Substitutions in an antibody Fv directed at SDF2

The target is stromal cell-derived factor 2-like protein (SDF2) from Arabidopsis thaliana.

Target sequence: VEITYGSAIKLMHEKTKFRLHSHDVPYGSGSGQQSVTGFPGVVDSNSYWIVKPVPGTTEKQGDAVKSGATIRLQHMKTRKWLHSHLHASPISGNLEVSCFGDDTNSDTGDHWKLIIEGSGKTWKQDQRVRLQHIDTSGYLHSHDKKYQRIAGGQQEVCGIREKKADNIWLAAEGVYLPLNE

Starting Fv, with the heavy chain (HC) and light chain (LC) each numbered sequentially: VH: EVQLVESGGDLVQPGRSLRLSCAASGFKFSNYWMSWVRQAPGKGLEWVANIKQEGSEKYYPDSVKGRFTISRDNAKNSLYLQMNSLRVEDTALYYCAREEELDYGMDVWGQGTLVTVSS VL: DVLMTQSPLSLPVTPGEPASISCRSSQSIVHSEGYTYLDWYLQKPGQSPQLLIYRVSYRFSGVPDRFSGSGSGTDFTLKISRVEAEDVGVYYCMQGTHWPYTFGQGTKVEIK

Backbone model:
């Protein structure tokens, strides 16, 4: 199934199977922006991300997302954009990944390059991809490091400039909008 | 503005019961674990209970276990502490605190409500 | 229960000078994943406690750079590099690694 602009998808970390998650809980350190974590459960309304083009480009709802495209990911429930910057992540001290902005406010810290592993030309469900942050060059990354003071902890999500196995994500569950063609 | 406001503190005799309330505003209450922490006059802080977001898990130290019950009503943005079989050593200012799932500890506190247990 | 012991219990300071508070635990508070859930709180006169430092050394949002935490295992320290008048109050360490959560006795910091 093709991933199209406008689709609402869950992003699963390949190695740990945790899904990219956010909600109205800001970081208590670094930027103070809305936190982004890996969530262990499959059933989670806070794991949906809407695929959007960068402003000022010609891509429209229903267009396929090409390998190498720069995209934004909007958190469905809070309307904030997946974001990164030079602040330190809470557990590992890597690049902080947060949610920032709203429907009318977005900046270049919301821009991610889609990198398809292998020879695929367009983004498809269950395809191995990386998301590289444009401004910092950090790859969206997670690892088996959890917020564990309270049982059932979520994983840290961060940015790392090194290409590693732990930067592989799959588009898993979602509402995939029909392909224009 | 994030805010926690406790109420229900009173002067009561030993052996009696009292119910404390905490009203939350300015944040998504149902996203957070909540705690009660008490402070006896002139003394330090003592954690006395916490409760998970949906209320399914509750934890207490041995000093209050079996006598105190924490509960929450997410529709009313409210946290409660039911205190039974009160003792003189339960005399304290009782704080409501927000407990952070990202391991930051108790990042927001109320102003406290005073419970005095005396004959 | 983990006993948290602070020293000193009373700390008179001169404005502009450094201050240091020790906190020791009766057993290791290093979690099995390697992180240490040792927090510092400040209770200013007539106010509720406020979080200063979490996980030994990380400043909570809005906490001035003059506050720093350090330590490992069972021995922890809070430092204030240059004490200001608004820093007066009682400082508590707390461990959140083991149930139940436990606080130190508090260290009262006051201007001399």
């Amino acid at each position: 199934v093709e991933i199209t602009y406008g689709s609402a998808i869950k992003l699963m970390h390949e190695k740990t199977k945790f899904r990219l998650h956010s909600h109205d809980v800001p970081y208590g350190s670094g930027s103070g922006q809305q936190s982004v974590t890996g969530f262990p459960g499959v059933v989670d309304s806070n794991s949906y991300w809407i695929v959007k083009p960068v402003p000022g480009t010609t891509e429209k709802q229903g267009d396929a997302v090409k390998s190498g495209a720069t995209i934004r990911l909007q958190h469905m429930k809070t309307r904030k954009w997946l974001h990164s910057h030079l602040h330190a992540s809470p557990i590992s001290g890597n690049l902080e990944v947060s949610c920032f902005g709203d429907d009318t406010n977005s900046d270049t810290g919301d821009h991610w390059k889609l990198i398809i592993e292998g020879s695929g030309k367009t983004w498809k469900q269950d395809q191995r991809v990386r998301l590289q942050h444009i401004d910092t060059s950090g790859y969206l990354h997670s690892h088996d490091k959890k917020y564990q003071r309270i049982a059932g902890g979520q994983q840290e999500v961060c940015g790392i400039r090194e290409k590693k196995a732990d930067n592989i994500w799959l588009a898993a569950e979602g509402v995939y909008l029909p392909l224009n063609e | 503005e994030v805010q926690l406001v406790e109420s229900g503190g009173d002067l009561v005799q030993p052996g009696r019961s009292l119910r404390l309330s905490c009203a939350a505003s300015g944040f998504k209450f149902s996203n957070y674990w909540m705690s009660w922490v008490r402070q006896a006059p002139g003394k330090g802080l003592e954690w006395v209970a916490n409760i998970k977001q949906e209320g399914s898990e509750k934890y207490y130290p041995d000093s209050v276990k079996g006598r105190f019950t924490i509960s929450r009503d997410n529709a009313k943005n409210s946290l409660y502490l039911q205190m039974n079989s009160l003792r003189v050593e339960d005399t304290a200012l009782y704080y409501c605190a927000r407990e952070e799932e990202l391991d930051y500890g108790m990042d927001v506190w109320g102003q406290g409500t005073l419970v005095t247990v005396s004959s | 229960d983990v006993l948290m012991t602070q020293s000193p219990l009373s700390l008179p300071v001169t404005p502009g000078e450094p201050a240091s508070i020790s906190c020791r635990s009766s057993q290791s508070i290093v979690h099995s994943e390697g992180y240490t859930y040792l927090d510092w709180y400040l209770q200013k006169p007539g106010q509720s406690p406020q979080l200063l430092i979490y996980r030994v050394s990380y400043r909570f949002s809005g906490v001035p750079d003059r506050f720093s935490g350090s330590g490992s295992g069972t021995d922890f320290t809070l430092k204030i590099s240059r004490v200001e008048a608004e820093d007066v109050g009682v400082y508590y360490c707390m461990q959140g690694t083991h149930w139940p959560y436990t606080f130190g006795q508090g260290t009262k910091v006051e201007i001399k």

All structures are predicted, and every binding outcome is inferred from them rather than measured.

(1) The substitution is K to N at HC position 28, in CDR-H1. All told, this mutant is predicted to bind much like the starting design, which remains the template. Lysine and asparagine both only graze target D24. New contacts elsewhere, including one between HC W33 and target A151, bring no evident advantage.

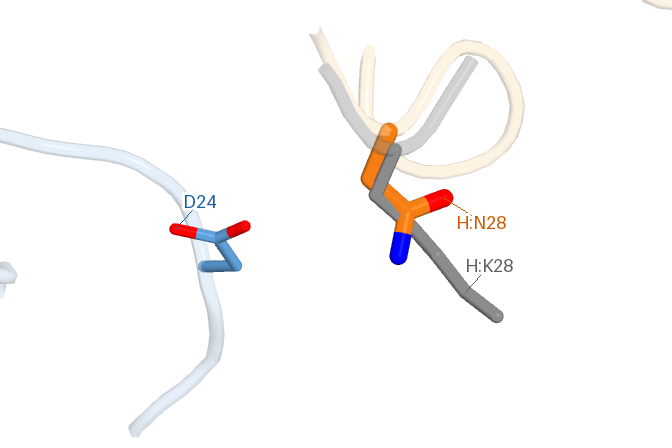
K to N at HC position 28 beside target D24, with the old side chain in gray, the new one in orange and the target in blue. Each close-up shows one of several predicted models, with close polar atoms joined by dashes; the text goes by what most predictions agree on, which may be fewer bonds.

(2) The substitution is E to V at HC position 57, in CDR-H2. The expected effect on affinity is strongly detrimental. The glutamate makes only marginal contact with target A151, yet the valine mutant cannot be placed reliably on the target. So slight a contact does not explain the loss, and the template is kept.

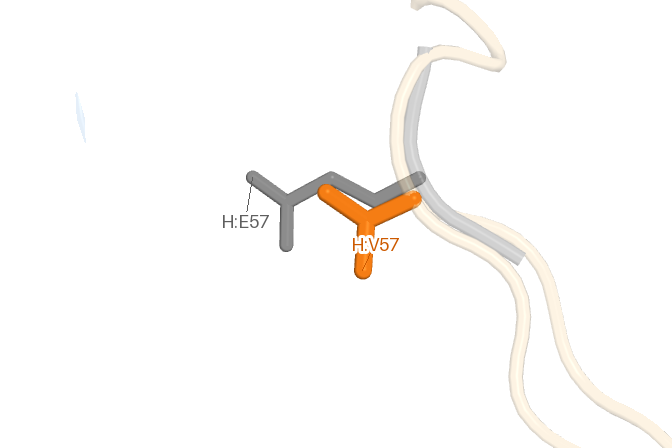
E to V at HC position 57, with the template superimposed on the mutant pose.

(3) After substitution of K to T at HC position 28, the Fv is predicted to hold the target far more tightly than the template does. Threonine forms a hydrogen bond to target D24, which lysine only brushes. Asparagine is also polar but makes no such bond, so the gain plausibly depends on where the short threonine side chain places its hydroxyl. This mutant becomes the template.

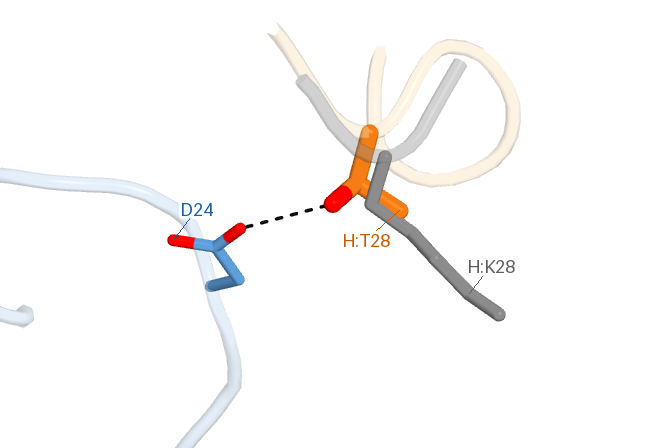
K to T at HC position 28, shown with target D24.

(4) When E is changed to V at HC position 100, in CDR-H3, predicted affinity falls steeply. The glutamate lies at the fringe of target V25, P26 and I150, and with valine no dependable complex emerges. These light contacts explain little, although a nonpolar, β-branched residue might distort a loop that supplies much of the interface. The template is unchanged.

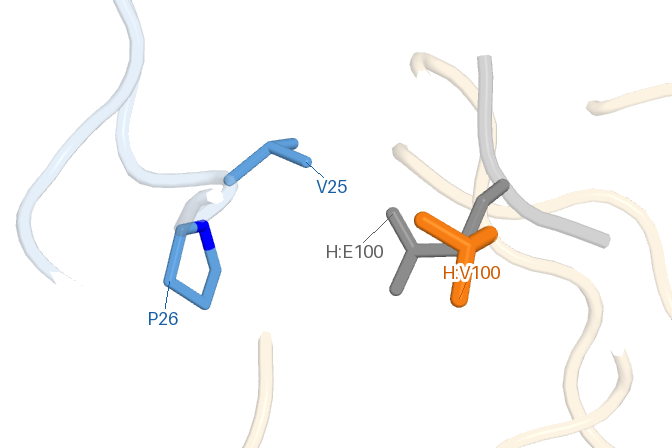
E to V at HC position 100, shown with target V25 and P26.

(5) The substitution is L to E at HC position 102, in CDR-H3. Per the model, it probably impairs recognition severely. Leucine rests against target Y27 and Y147, whereas the glutamate mutant has no well-defined binding mode. These aromatic rings likely favor a hydrophobic partner over a carboxylate, which is costly to remove from water. Leucine is retained.

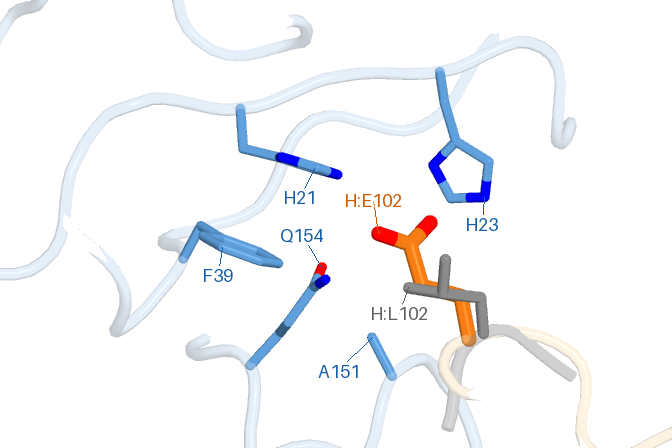
L to E at HC position 102, with the template superimposed on the mutant pose and target H21, H23, F39, A151 and Q154 drawn.

(6) The substitution is E to N at HC position 100. Overall, this mutant is predicted to bind more strongly than the template. Asparagine remains marginal to target V25 and I150 and no longer reaches target P26, while nearby HC L102 gains contact with target V25. Given the valine result, a small, neutral but still polar residue may help indirectly by letting CDR-H3 settle against the target. The substitution joins HC T28 in the template.

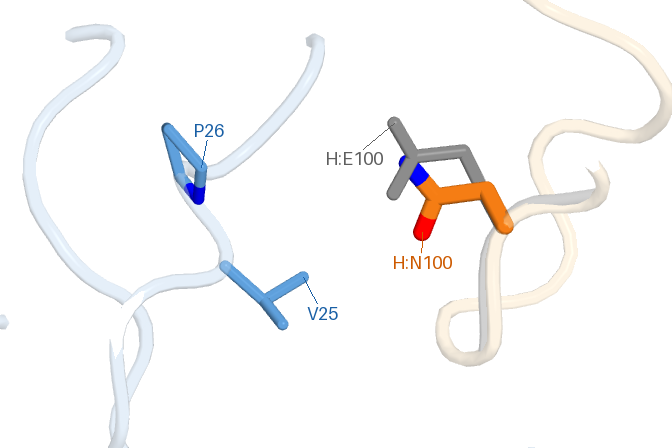
E to N at HC position 100, shown with target V25 and P26.

(7) The substitution is D to M at LC position 39, in CDR-L1. Its computed effect on affinity is detrimental. Aspartate forms a salt bridge with target R149, whereas the uncharged methionine makes no persistent target contact. LC G96, W99 and Y101 pick up contacts with the arginine, but the HC D103 backbone loses its hydrogen bond to it, and LC Y35 parts from target I91. The new contacts apparently cannot replace the charge pair, and the template is kept.

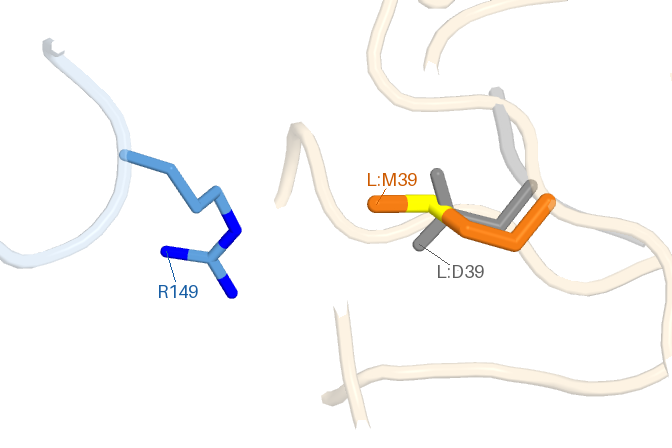
D to M at LC position 39, shown with target R149.

(8) After substitution of Y to A at LC position 101, in CDR-L3, the Fv is expected to hold the target far more loosely than the template does. The tyrosine only skims target R149, yet without it the placement of the Fv becomes uncertain. That contact alone does not account for the result, but the ring may shape the site around the arginine or support neighboring loops. Tyrosine is retained.

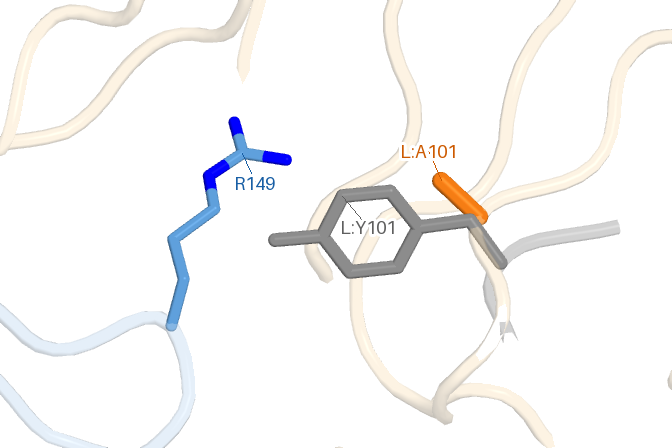
Y to A at LC position 101, shown with target R149.

(9) When Y is changed to W at LC position 37, in CDR-L1, predicted affinity holds roughly steady. Tyrosine lies against target Q148 and R149, and tryptophan keeps only the arginine contact. Among other shifts, LC R55 gains a hydrogen bond to the backbone of target I91, while the HC D103 backbone loses its bond to target R149. Either aromatic ring seems adequate beside the arginine, and the template is unchanged.

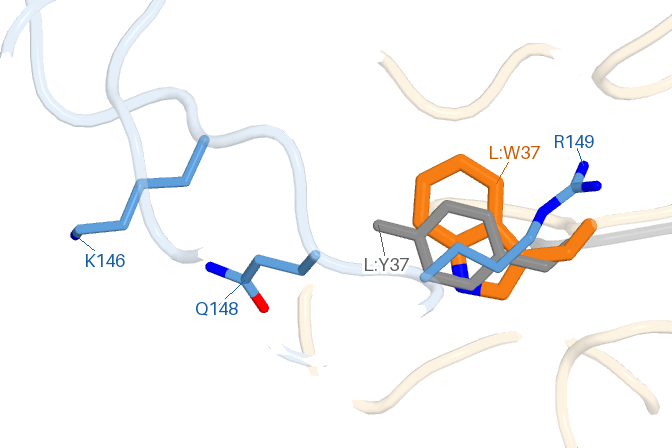
Y to W at LC position 37, shown with target K146, Q148 and R149.

(10) The substitution is D to R at LC position 39. According to the model, recognition is probably greatly impaired. The acidic partner of target R149 is removed, and no credible complex is obtained. A bulky cation would be expected to repel and crowd that arginine, which may be why this mutant fares worse than the neutral methionine. It is not carried forward.

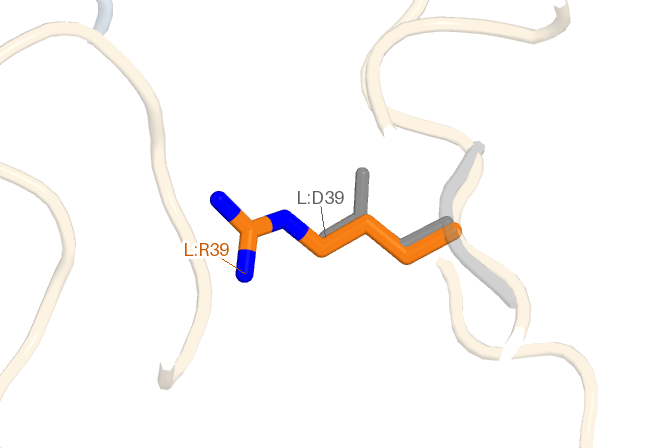
D to R at LC position 39, with the template superimposed on the mutant pose.

(11) The substitution is D to E at LC position 39. All told, this mutant is predicted to bind more strongly than the template. Glutamate preserves the salt bridge to target R149, which now also pairs with HC E99 and gains a hydrogen bond and close contact with LC Y101. The bond from the HC D103 backbone to the arginine is lost. The extra methylene may let the same negative charge hold the arginine where more partners can reach it. This mutant becomes the template.

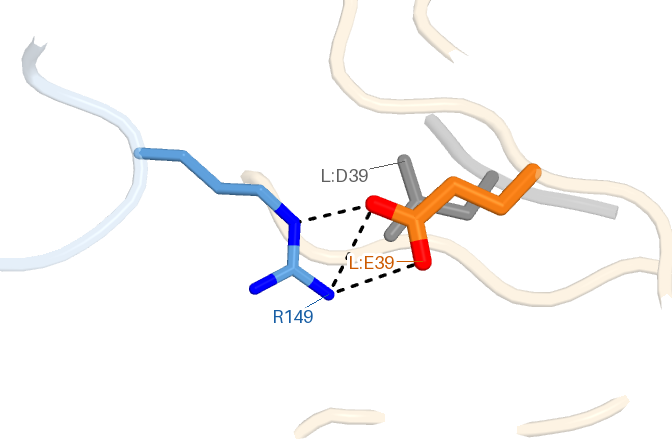
D to E at LC position 39, shown with target R149.

(12) The substitution is Y to S at HC position 104, in CDR-H3. The modelled effect on affinity is highly detrimental. Tyrosine lies along target Y27, G28 and S29, hydrogen bonding to the backbone of the latter two and to the side chain of target S29. The serine mutant cannot be positioned with confidence. Serine keeps a hydroxyl but presumably lacks the reach and flat surface that this target loop requires. The template is kept.

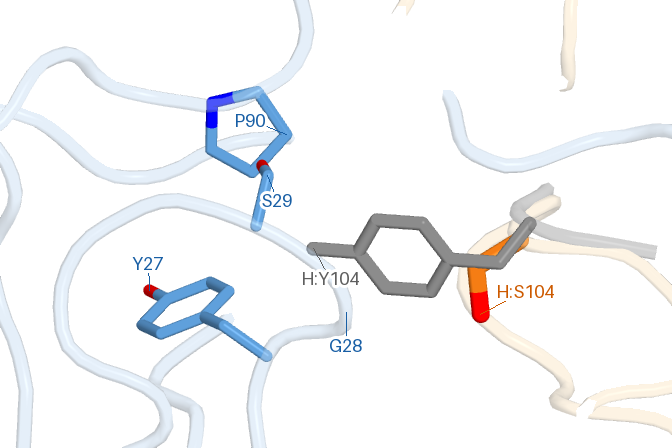
Y to S at HC position 104, shown with target Y27, G28, S29 and P90.

(13) After substitution of Y to A at LC position 37, the Fv is predicted to grip the target much more loosely than the template does. The ring that meets target Q148 and R149 is gone, and no reliable binding mode remains. Since tryptophan is tolerated, a broad aromatic surface probably matters more here than the tyrosine hydroxyl. Tyrosine stays in the template.

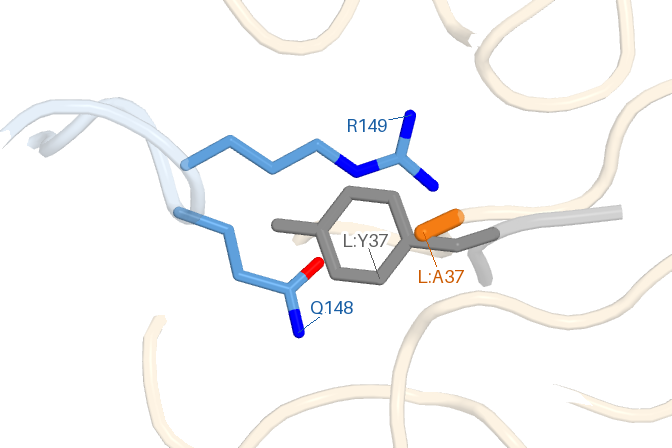
Y to A at LC position 37, shown with target Q148 and R149.

(14) When E is changed to I at HC position 57, computed affinity stays about level. Neither residue engages the target consistently. Contacts shift elsewhere, with LC S32 gaining a hydrogen bond to target Q148 as LC E33 loses contact with it. The contacts do not explain why isoleucine is tolerated when the similar valine is not, although the two are made in different templates. The substitution is not adopted.

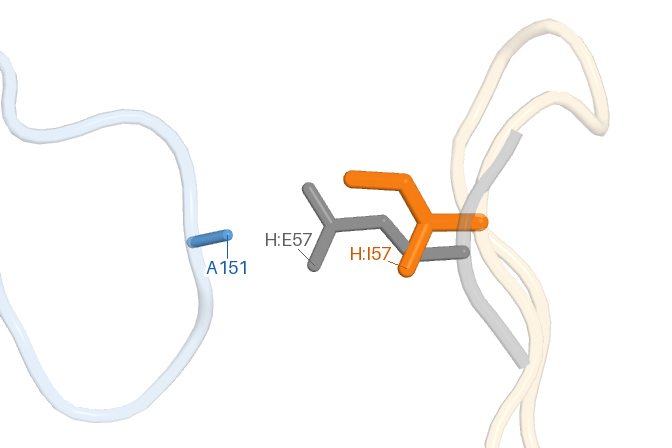
E to I at HC position 57, shown with target A151.

The best design combines K to T at HC position 28, E to N at HC position 100 and D to E at LC position 39. Its interface is modelled with confidence, and it is predicted to bind far more strongly than the starting Fv.

Final sequence: VH: EVQLVESGGDLVQPGRSLRLSCAASGFTFSNYWMSWVRQAPGKGLEWVANIKQEGSEKYYPDSVKGRFTISRDNAKNSLYLQMNSLRVEDTALYYCARENELDYGMDVWGQGTLVTVSS VL: DVLMTQSPLSLPVTPGEPASISCRSSQSIVHSEGYTYLEWYLQKPGQSPQLLIYRVSYRFSGVPDRFSGSGSGTDFTLKISRVEAEDVGVYYCMQGTHWPYTFGQGTKVEIK

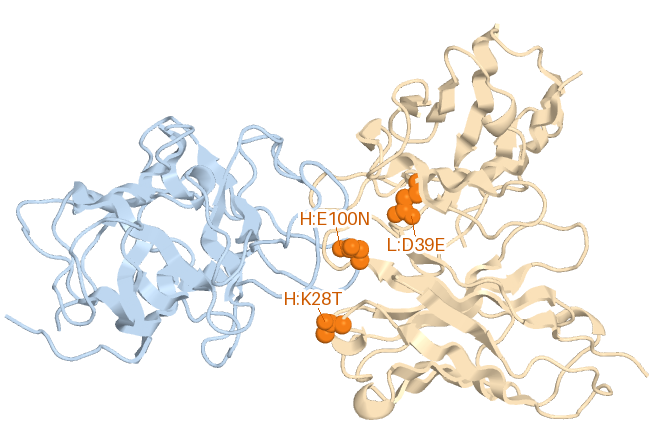
The final complex, with the target in pale blue, the Fv in pale orange and the side chains that differ from the start as orange spheres.

The predictions favor a binder that surrounds target R149 with acidic and aromatic side chains. LC position 39 needs an acid, preferably glutamate, which shares the arginine with HC E99. LC position 37 accepts tyrosine or tryptophan, and LC position 101 is best left as tyrosine. CDR-H3 supplies hydrophobic HC L102 against target Y27 and Y147, and the ring and hydroxyl of HC Y104 along target Y27 to S29. Small polar residues are favored at the margins, namely threonine at HC position 28 to bond with target D24, and asparagine at HC position 100.

The predictions disfavor a neutral or positive residue at LC position 39, truncation of the tyrosines named above on the Fv, and an acid at HC position 102. Valine is also disfavored at HC positions 57 and 100, so sparse target contact does not by itself make a position safe to change.